# Designing a minibinder against a bacterial aldoketomutase

A tryptophan on a β-strand was the most distinctive residue of the site on this target, a bacterial aldoketomutase. A tyrosine and a phenylalanine lay in the same strand region, with an acidic loop and a short helical stretch nearby. The binder was a helical protein of 65 residues.

Target sequence: MEIKSRFDHFNINVTDLDRSIAFYDKALGLRETGRKEASDGGFTLVYLGDGQSPFRLELTWLRDHATAPYELGENESHLCMRVAGDYDAVREHHRAMGCVCYENHDMGLYFINDPDDYWIEILPLK

Starting binder: MDYEAMYEILREAEAYVAENGNEKKQKKIRKILRIIARGVMLNPGYTLAEIRRMVNKAVEDVLAQ

Computed backbone of the complex, before any changes:
């Protein structure tokens, strides 16, 4: 049989949902497209979209982890976002936010980290 | 490109941060060194001197945090 599939979402677990929503809006222009809440308050899922594709970033908040940082292991994974417009201006915006965590001028790339230390690679759209 | 020489530079940097940085800094430098290595493999025009410069700057920045 031939299996057909598509990318749907990527999940990260966050300790402060409002903080993460604000970060992804300000840094990357991602907007909330939906959410799901457990009836007992045990979890909240928020879906963020780019308005351009069906792929979503899922933010998971767990009541039992609300104040405890997540152990990210070696933290070797990252998302990549391509940004439109003036790449240097976008980088200065991220620098002003204080979220640039690695920059390599020789290779023309940089990374930002979110409030829970998940890394996002930033490349120019083209 | 002399990839063995590149990996020696990376190993030296990782060892240096292991002796001079905490666990958080060690995790950060390992991630950065792998980003550098992949970038060099995608563009083999970098010289060993340029690679060492990128690595030394990364070590300095990580340890200064």
């Amino acid at each position: 049989m031939e299996i057909k599939s598509r990318f749907d979402h990527f999940n990260i677990n966050v300790t402060d949902l409002d903080r993460s929503i604000a970060f992804y809006d300000k840094a990357l222009g991602l907007r909330e497209t939906g959410r799901k809440e457990a009836s007992d308050g045990g979890f909240t899922l928020v879906y963020l979209g780019d308005g351009q594709s069906p792929f979503r970033l899922e933010l998971t908040w767990l009541r039992d982890h609300a104040t405890a940082p997540y152990e990210l292991g070696e933290n070797e994974s990252h998302l990549c976002m391509r940004v439109a417009g003036d790449y240097d201006a976008v980088r200065e915006h991220h620098r002003a936010m204080g979220c640039v965590c690695y920059e390599n001028h020789d290779m023309g790339l940089y990374f930002i980290n979110d409030p829970d230390d998940y890394w996002i690679e930033i490349l120019p759209l083209k | 490109m002399d990839y063995e020489a590149m990996y020696e530079i990376l190993r030296e940097a990782e060892a240096y941060v292991a002796e001079n940085g905490n666990e958080k800094k060690q995790k950060k430098i390992r991630k950065i060194l792998r980003i550098i290595a992949r970038g060099v493999m995608l563009n083999p025009g970098y010289t060993l001197a340029e690679i060492r410069r990128m690595v030394n700057k990364a070590v300095e920045d990580v340890l200064a945090q």

All structures and binding effects described here came from computational prediction, and none was measured in a laboratory.

In the starting complex, the binder's second helix lay across the target's Y102, F111 and W119 and reached its loop at E74 to S77. Binder residues Y46 and M54 met the target's D106 and M107. Each round made one or more swaps in the parent, the best design up to that point. Throughout, residues numbered up to 65 belong to the binder and higher numbers to the target.

## Round 1: K31M + Y46F + E60R

K31, in the second helix, packed against the target's N75 and W119 and hydrogen-bonded to the backbone of N75 and S77. Y46, in a loop, rested on D106 and M107 and hydrogen-bonded to the D106 backbone. E60, in the third helix, had no steady contact.

Predicted binding was improved, and this design became the parent. M31 and F46 kept the packing without the hydrogen bonds, while R60 stayed clear of the target. Nonpolar side chains may have been cheaper to bury here, although no single swap could be credited.

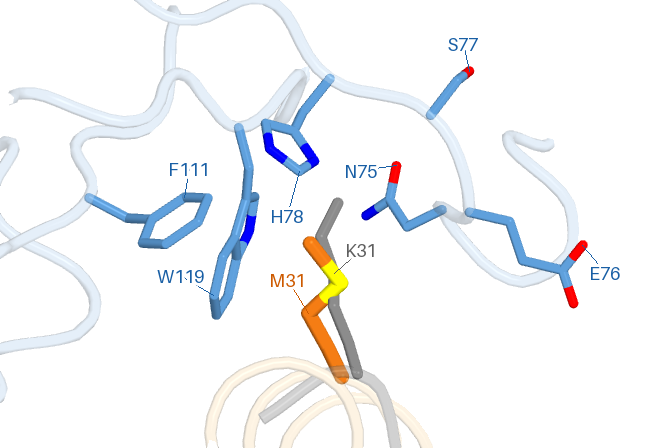
K31M near the target's N75, S77 and W119, with the old side chain gray, the new one orange and target residues blue. Dashes in these pictures mark polar contacts in a single prediction; the text goes by what most predictions agree on, which may be fewer bonds.

## Round 2: K28L + F46R + R53N

K28, in the second helix, touched the target's W119 and hydrogen-bonded to the C101 backbone. F46 covered D106 and M107, and R53, in the third helix, formed a salt bridge with D106.

Computed binding went down sharply, and the model could not place the binder reliably. Losing the ring and both polar links together may have loosened the interface in several places.

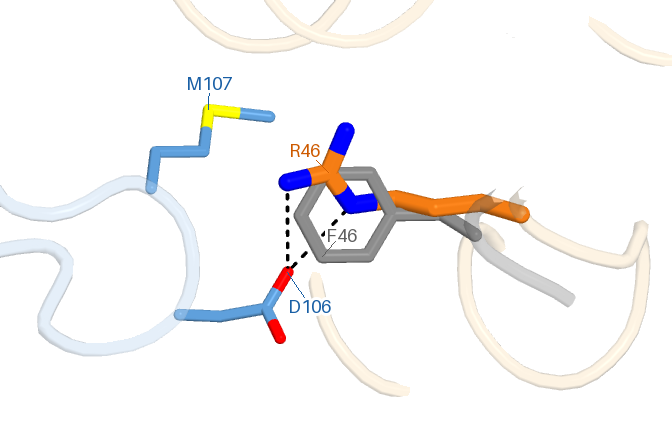
F46R beside the target's D106 and M107.

## Round 3: F46L

The ring of F46 lay against the target's D106 and M107. With leucine in its place, the design underperformed the parent in silico. L46 reached only M107, and a hydrogen bond from binder K27 to the G73 backbone also disappeared. Since tyrosine and phenylalanine had each spanned both D106 and M107, a broad ring probably fitted this surface better than a smaller, branched chain.

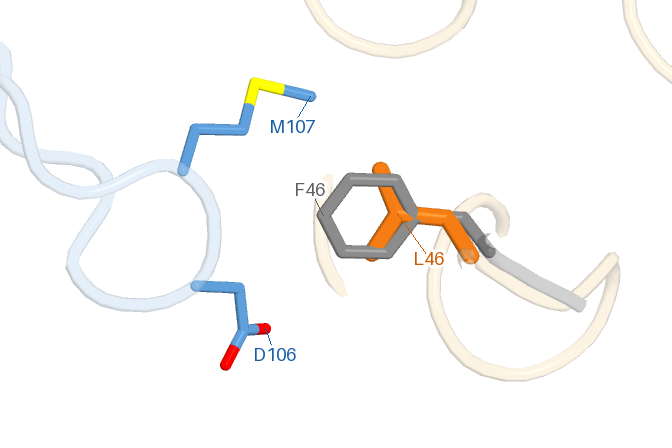
F46L with the target's D106 and M107.

## Round 4: K28E

This swap reversed the charge of K28, which contacted the target's W119 and C101 backbone. Predicted binding was essentially unchanged, and the parent was retained. E28 still packed against W119 but made no hydrogen bond to C101, suggesting that neither that bond nor the positive charge was essential.

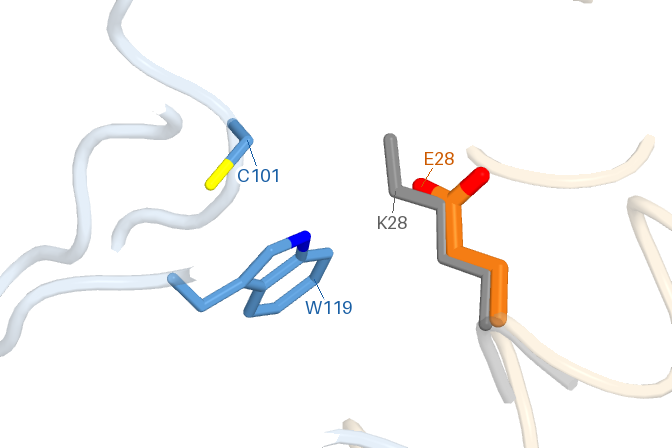
K28E near the target's C101 and W119.

## Round 5: I35R

I35, in the second helix, nestled against the target's Y102, F111 and W119. The predicted effect of arginine was strongly negative, and no dependable bound arrangement emerged. A long, charged side chain was probably hard to accommodate among these aromatic rings.

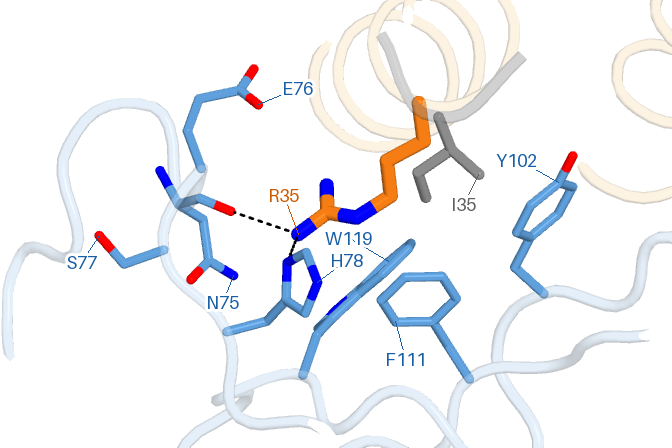
I35R among target residues including Y102, F111 and W119.

## Round 6: I35E

Glutamate was tried in place of the same isoleucine, again facing the target's Y102, F111 and W119. Predicted binding was greatly reduced. E35 touched only F111. With both charges faring badly, the likely explanation was that this patch needed a well-fitting nonpolar group, since burying a charge means stripping away its water.

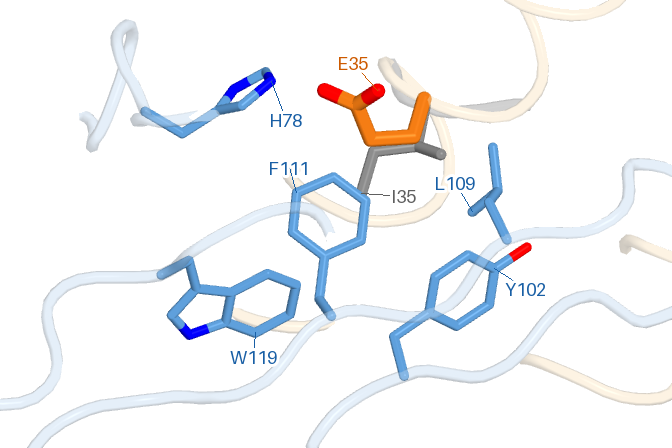
I35E with the target's Y102, F111 and W119.

## Round 7: K25Q

K25 sat in the second helix without any lasting contact with the target. The glutamine variant outperformed the parent in silico and replaced it. Q25 made no steady contact either, so the contacts did not explain the gain.

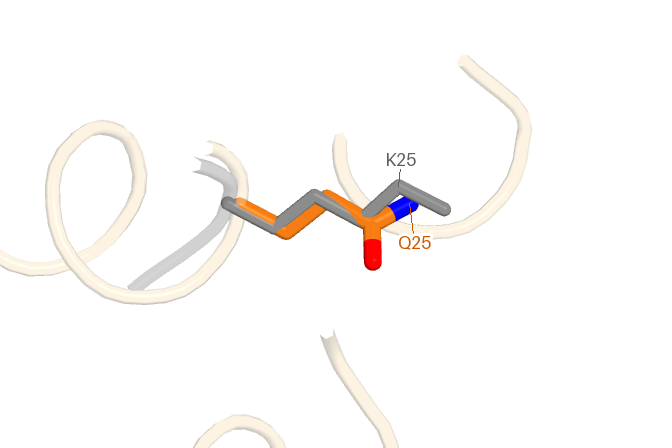
K25Q, with no target residue near enough to be drawn.

## Round 8: I32Y + R34N + R38S

These residues all lay in the second helix. I32 packed against the target's Y102 and W119, R34 held E74 through a salt bridge and a backbone hydrogen bond, and R38 paired with E121.

Computed binding fell steeply, leaving the binder's position uncertain. The tyrosine may have crowded the aromatic patch, while asparagine and serine could not replace the arginines' charge pairing.

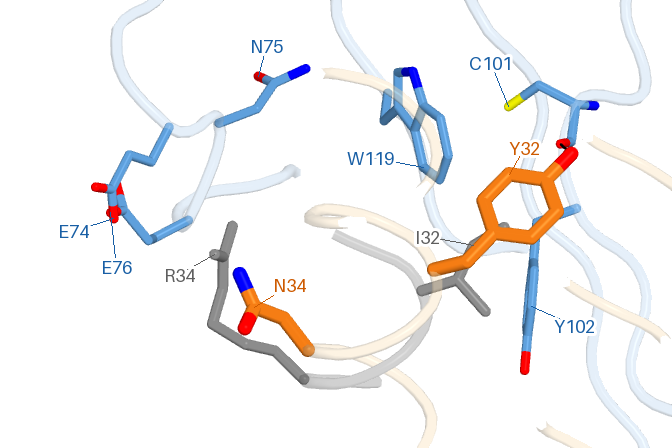
I32Y + R34N near the target's E74, Y102 and W119.

## Round 9: L33N + G45S + Q65E

L33 in the second helix, G45 in a loop and the terminal Q65 all lacked steady target contacts. Computed binding went up, and the swaps were carried into a new parent.

None of the new residues engaged the target. Elsewhere, binder M54 gained packing against D106, while R53 lost its salt bridge to that residue. A subtle repositioning was possible, but the contacts offered no clear cause.

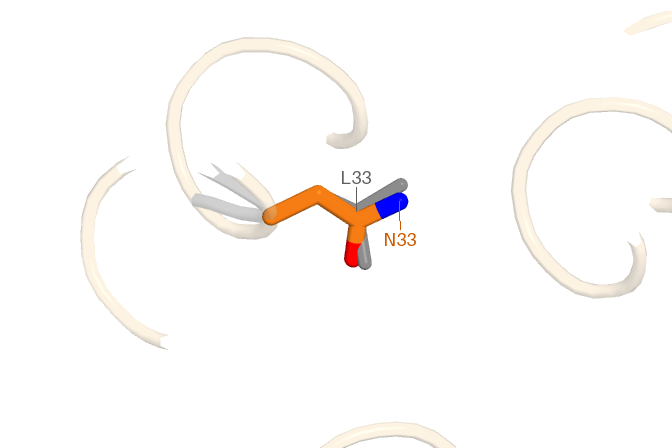
L33N, which has no target residue within drawing range.

## Round 10: I32T + I35V + V40T

I32 and I35 shared the target's Y102 and W119, with I35 also reaching F111. V40, further along the helix, only grazed M107.

The design underperformed badly in silico. T32 kept the same partners and T40 remained marginal, but V35 exchanged W119 for L109. Binder K27 and M31 lost their packing on E74, although R34 gained a salt bridge to E76. Smaller side chains probably filled the aromatic patch less completely.

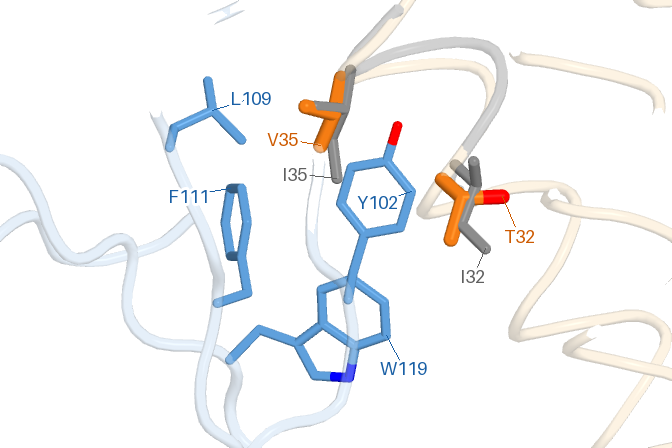
I35V + I32T against the target's Y102, L109, F111 and W119.

## Round 11: I32F + I35W + M54N

Aromatic residues replaced both isoleucines on the target's aromatic patch, and asparagine replaced M54, which packed from the third helix against D106 and M107.

The predicted effect was severely negative, with no trustworthy model of the complex. The rings may have been too bulky despite being hydrophobic, though the loss of methionine could also have contributed.

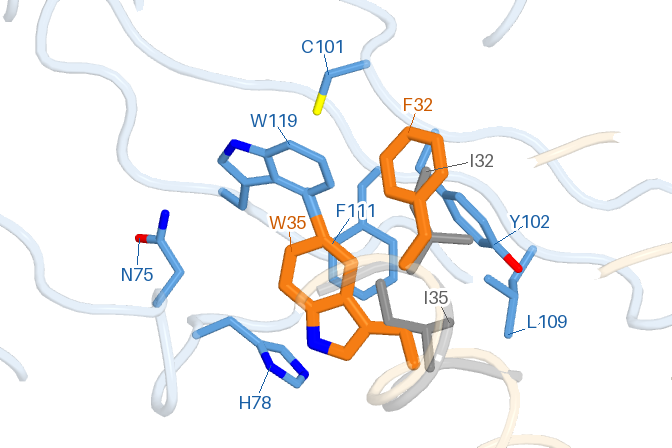
I35W + I32F beside the target's Y102, F111 and W119.

## Round 12: I32M + F46Y + M54R

I32 contacted the target's Y102 and W119, while F46 and M54 together covered D106 and M107. Predicted binding was much reduced, and the binder could not be positioned with confidence. Tyrosine had occupied position 46 in the starting complex, so the flexible methionine at 32 or the charged arginine at 54 seemed likelier causes.

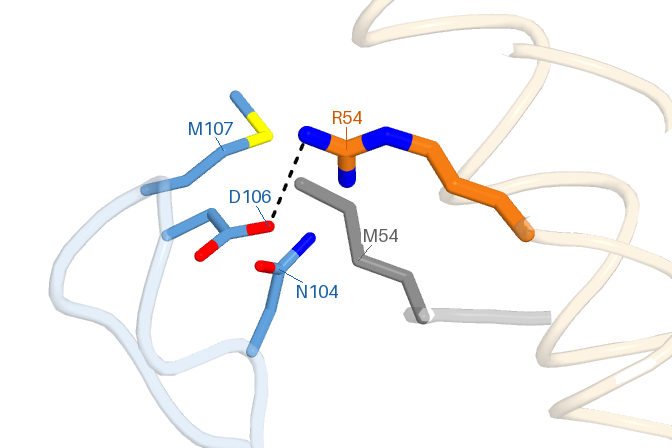
M54R near the target's N104, D106 and M107.

## Round 13: R30I + G39E + V40A

In the second helix, R30 packed against the target's E74 and formed a salt bridge with it. G39 and V40 merely brushed M107.

Computed binding went down markedly. I30 lost steady contact, and A40 remained peripheral. E39 packed against M107 and L109 but brought its negative charge close to E121. Binder K27 gained a salt bridge to E71, while R34 lost its hydrogen bond to the E74 backbone. Charge repulsion and a weaker hold on E74 plausibly outweighed the new contacts.

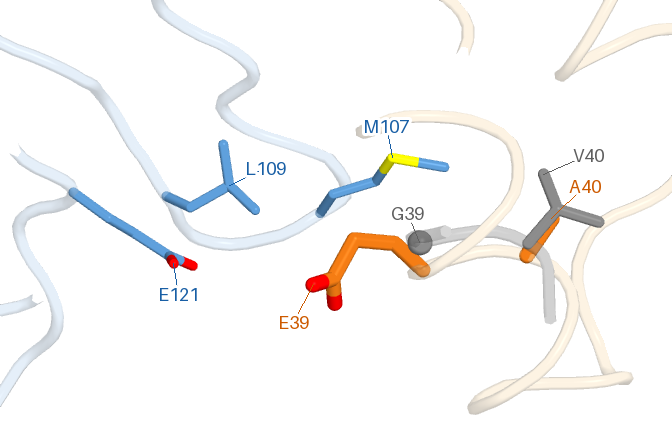
G39E + V40A with the target's M107, L109 and E121.

## Round 14: K28W + I36Y + R53T

K28 contacted the target's C101 and W119, and I36, also in the second helix, lightly touched Y102, N104 and M107. R53 had no steady partner in this parent.

The variant fell far short of the parent in silico and yielded no reliable complex. Because position 28 had tolerated glutamate, crowding by one or both new rings seemed more likely than a need for lysine.

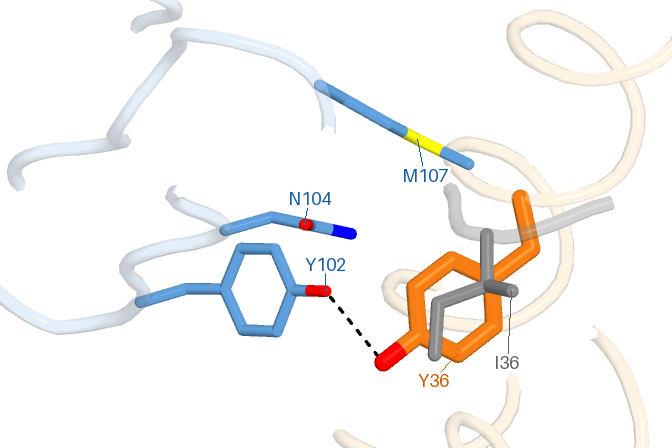
I36Y facing the target's Y102, N104 and M107.

## Round 15: R34K

R34 engaged the target's E74 through both its side chain and its backbone. Lysine left predicted binding about level, and the parent stood. K34 lost the backbone hydrogen bond but formed salt bridges with E74 and E76, while binder R38 gained a hydrogen bond to H78. Either positive residue appeared to suit this acidic loop.

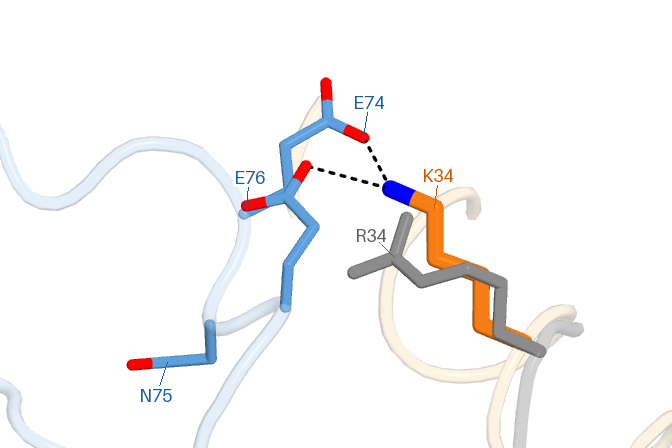
R34K beside the target's E74, N75 and E76.

## Round 16: E4A

E4, in the first helix, had no regular contact with the target. The predicted effect was neutral, and the swap was not kept. A4 likewise stayed out of the interface. The salt bridge between binder R53 and the target's D106 returned without evident benefit.

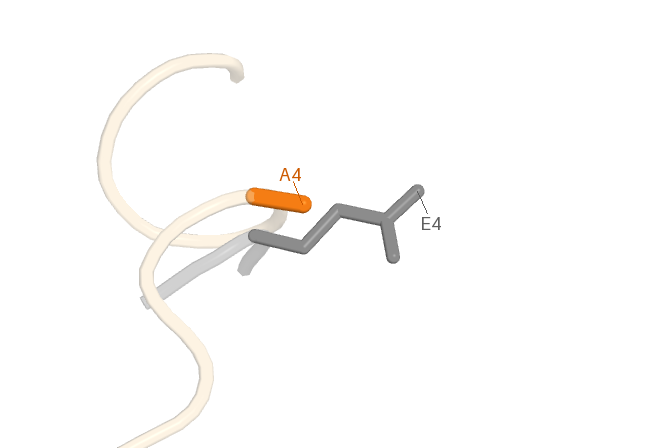
E4A, too far from the target for any of its residues to appear.

## Round 17: M31R + R34Y + I35V

M31 packed against the target's E74, N75 and W119, R34 paired with E74, and I35 met the aromatic patch.

Predicted binding was heavily reduced. R31 retained N75 and W119 and added a hydrogen bond to the N75 backbone, but Y34 only skimmed E76, and V35 again lost W119. Binder K27 and R30 also released E74. Weakening both the charge pairing and the aromatic packing probably accounted for the decline.

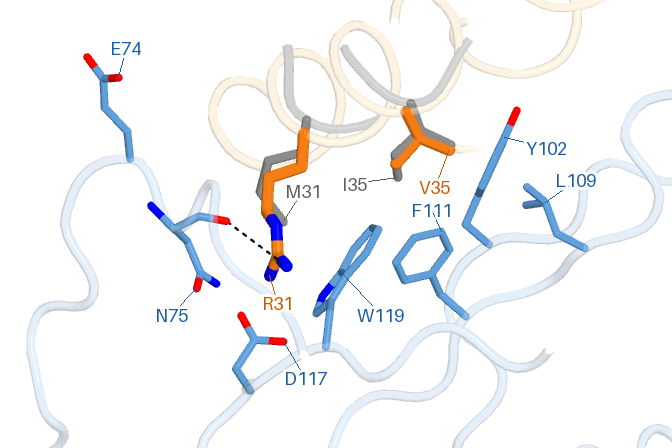
I35V + M31R near the target's E74, N75, Y102, F111 and W119.

## Round 18: K27R + I32A + L42Q

Along the second helix, K27 leaned on the target's E74, I32 packed against Y102 and W119, and L42 had no steady contact.

Computed binding dropped substantially. R27 formed a salt bridge with D117, A32 touched only Y102, and Q42 remained unengaged. Binder R30 and M31 both lost E74. The new charge pair apparently could not offset the thinner coverage of W119 and the acidic loop.

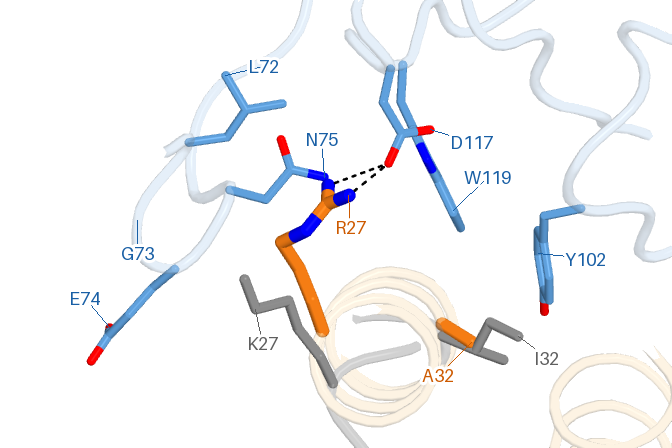
K27R + I32A with the target's E74, Y102, D117 and W119.

## Round 19: E50Q

E50, in the third helix, made no persistent target contact. Predicted binding was effectively unchanged, so the parent remained. Q50 also had no partner. Binder R53 again paired with the target's D106, reinforcing the impression that this salt bridge mattered little.

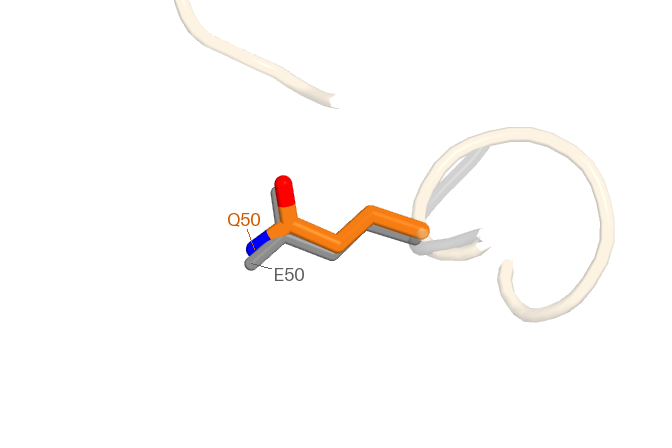
E50Q, with no target residue close enough to show.

## The final design

The best design came from round 9 and carried K25Q + K31M + L33N + G45S + Y46F + E60R + Q65E. Its predicted binding was greatly improved over the start, and its interface was modelled with confidence.

Final binder: MDYEAMYEILREAEAYVAENGNEKQQKKIRMINRIIARGVMLNPSFTLAEIRRMVNKAVRDVLAE

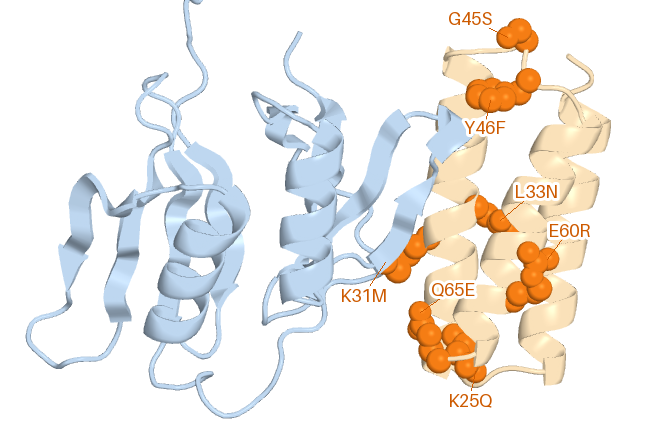
The whole final complex, with the target pale blue, the binder pale orange and side chains that differ from the start as orange spheres.

## What the target wants from a binder

The predictions favored medium-sized nonpolar side chains against the target's Y102, F111 and W119, supplied by binder I32 and I35, with M31 alongside. Position 35 clearly rejected charge. Every design with a smaller, bulkier or more flexible residue in place of either isoleucine also fared poorly, although those swaps never came alone. Position 28 packed against W119 as either lysine or glutamate.

Around this patch, the favored designs placed positive residues opposite the target's acids: R30 and arginine or lysine at 34 near E74, and R38 near E121. At the target's D106 and M107, the predictions preferred an aromatic ring at binder position 46, accompanied in the best design by M54.

The changes to avoid, by these predictions, were charge or misfitting bulk on the aromatic patch, leucine at 46 and, more tentatively, an acid at 39 or the loss of contacts with E74. Extra salt bridges did not reliably improve computed binding, whereas some swaps outside the interface did, for reasons the contacts left unexplained.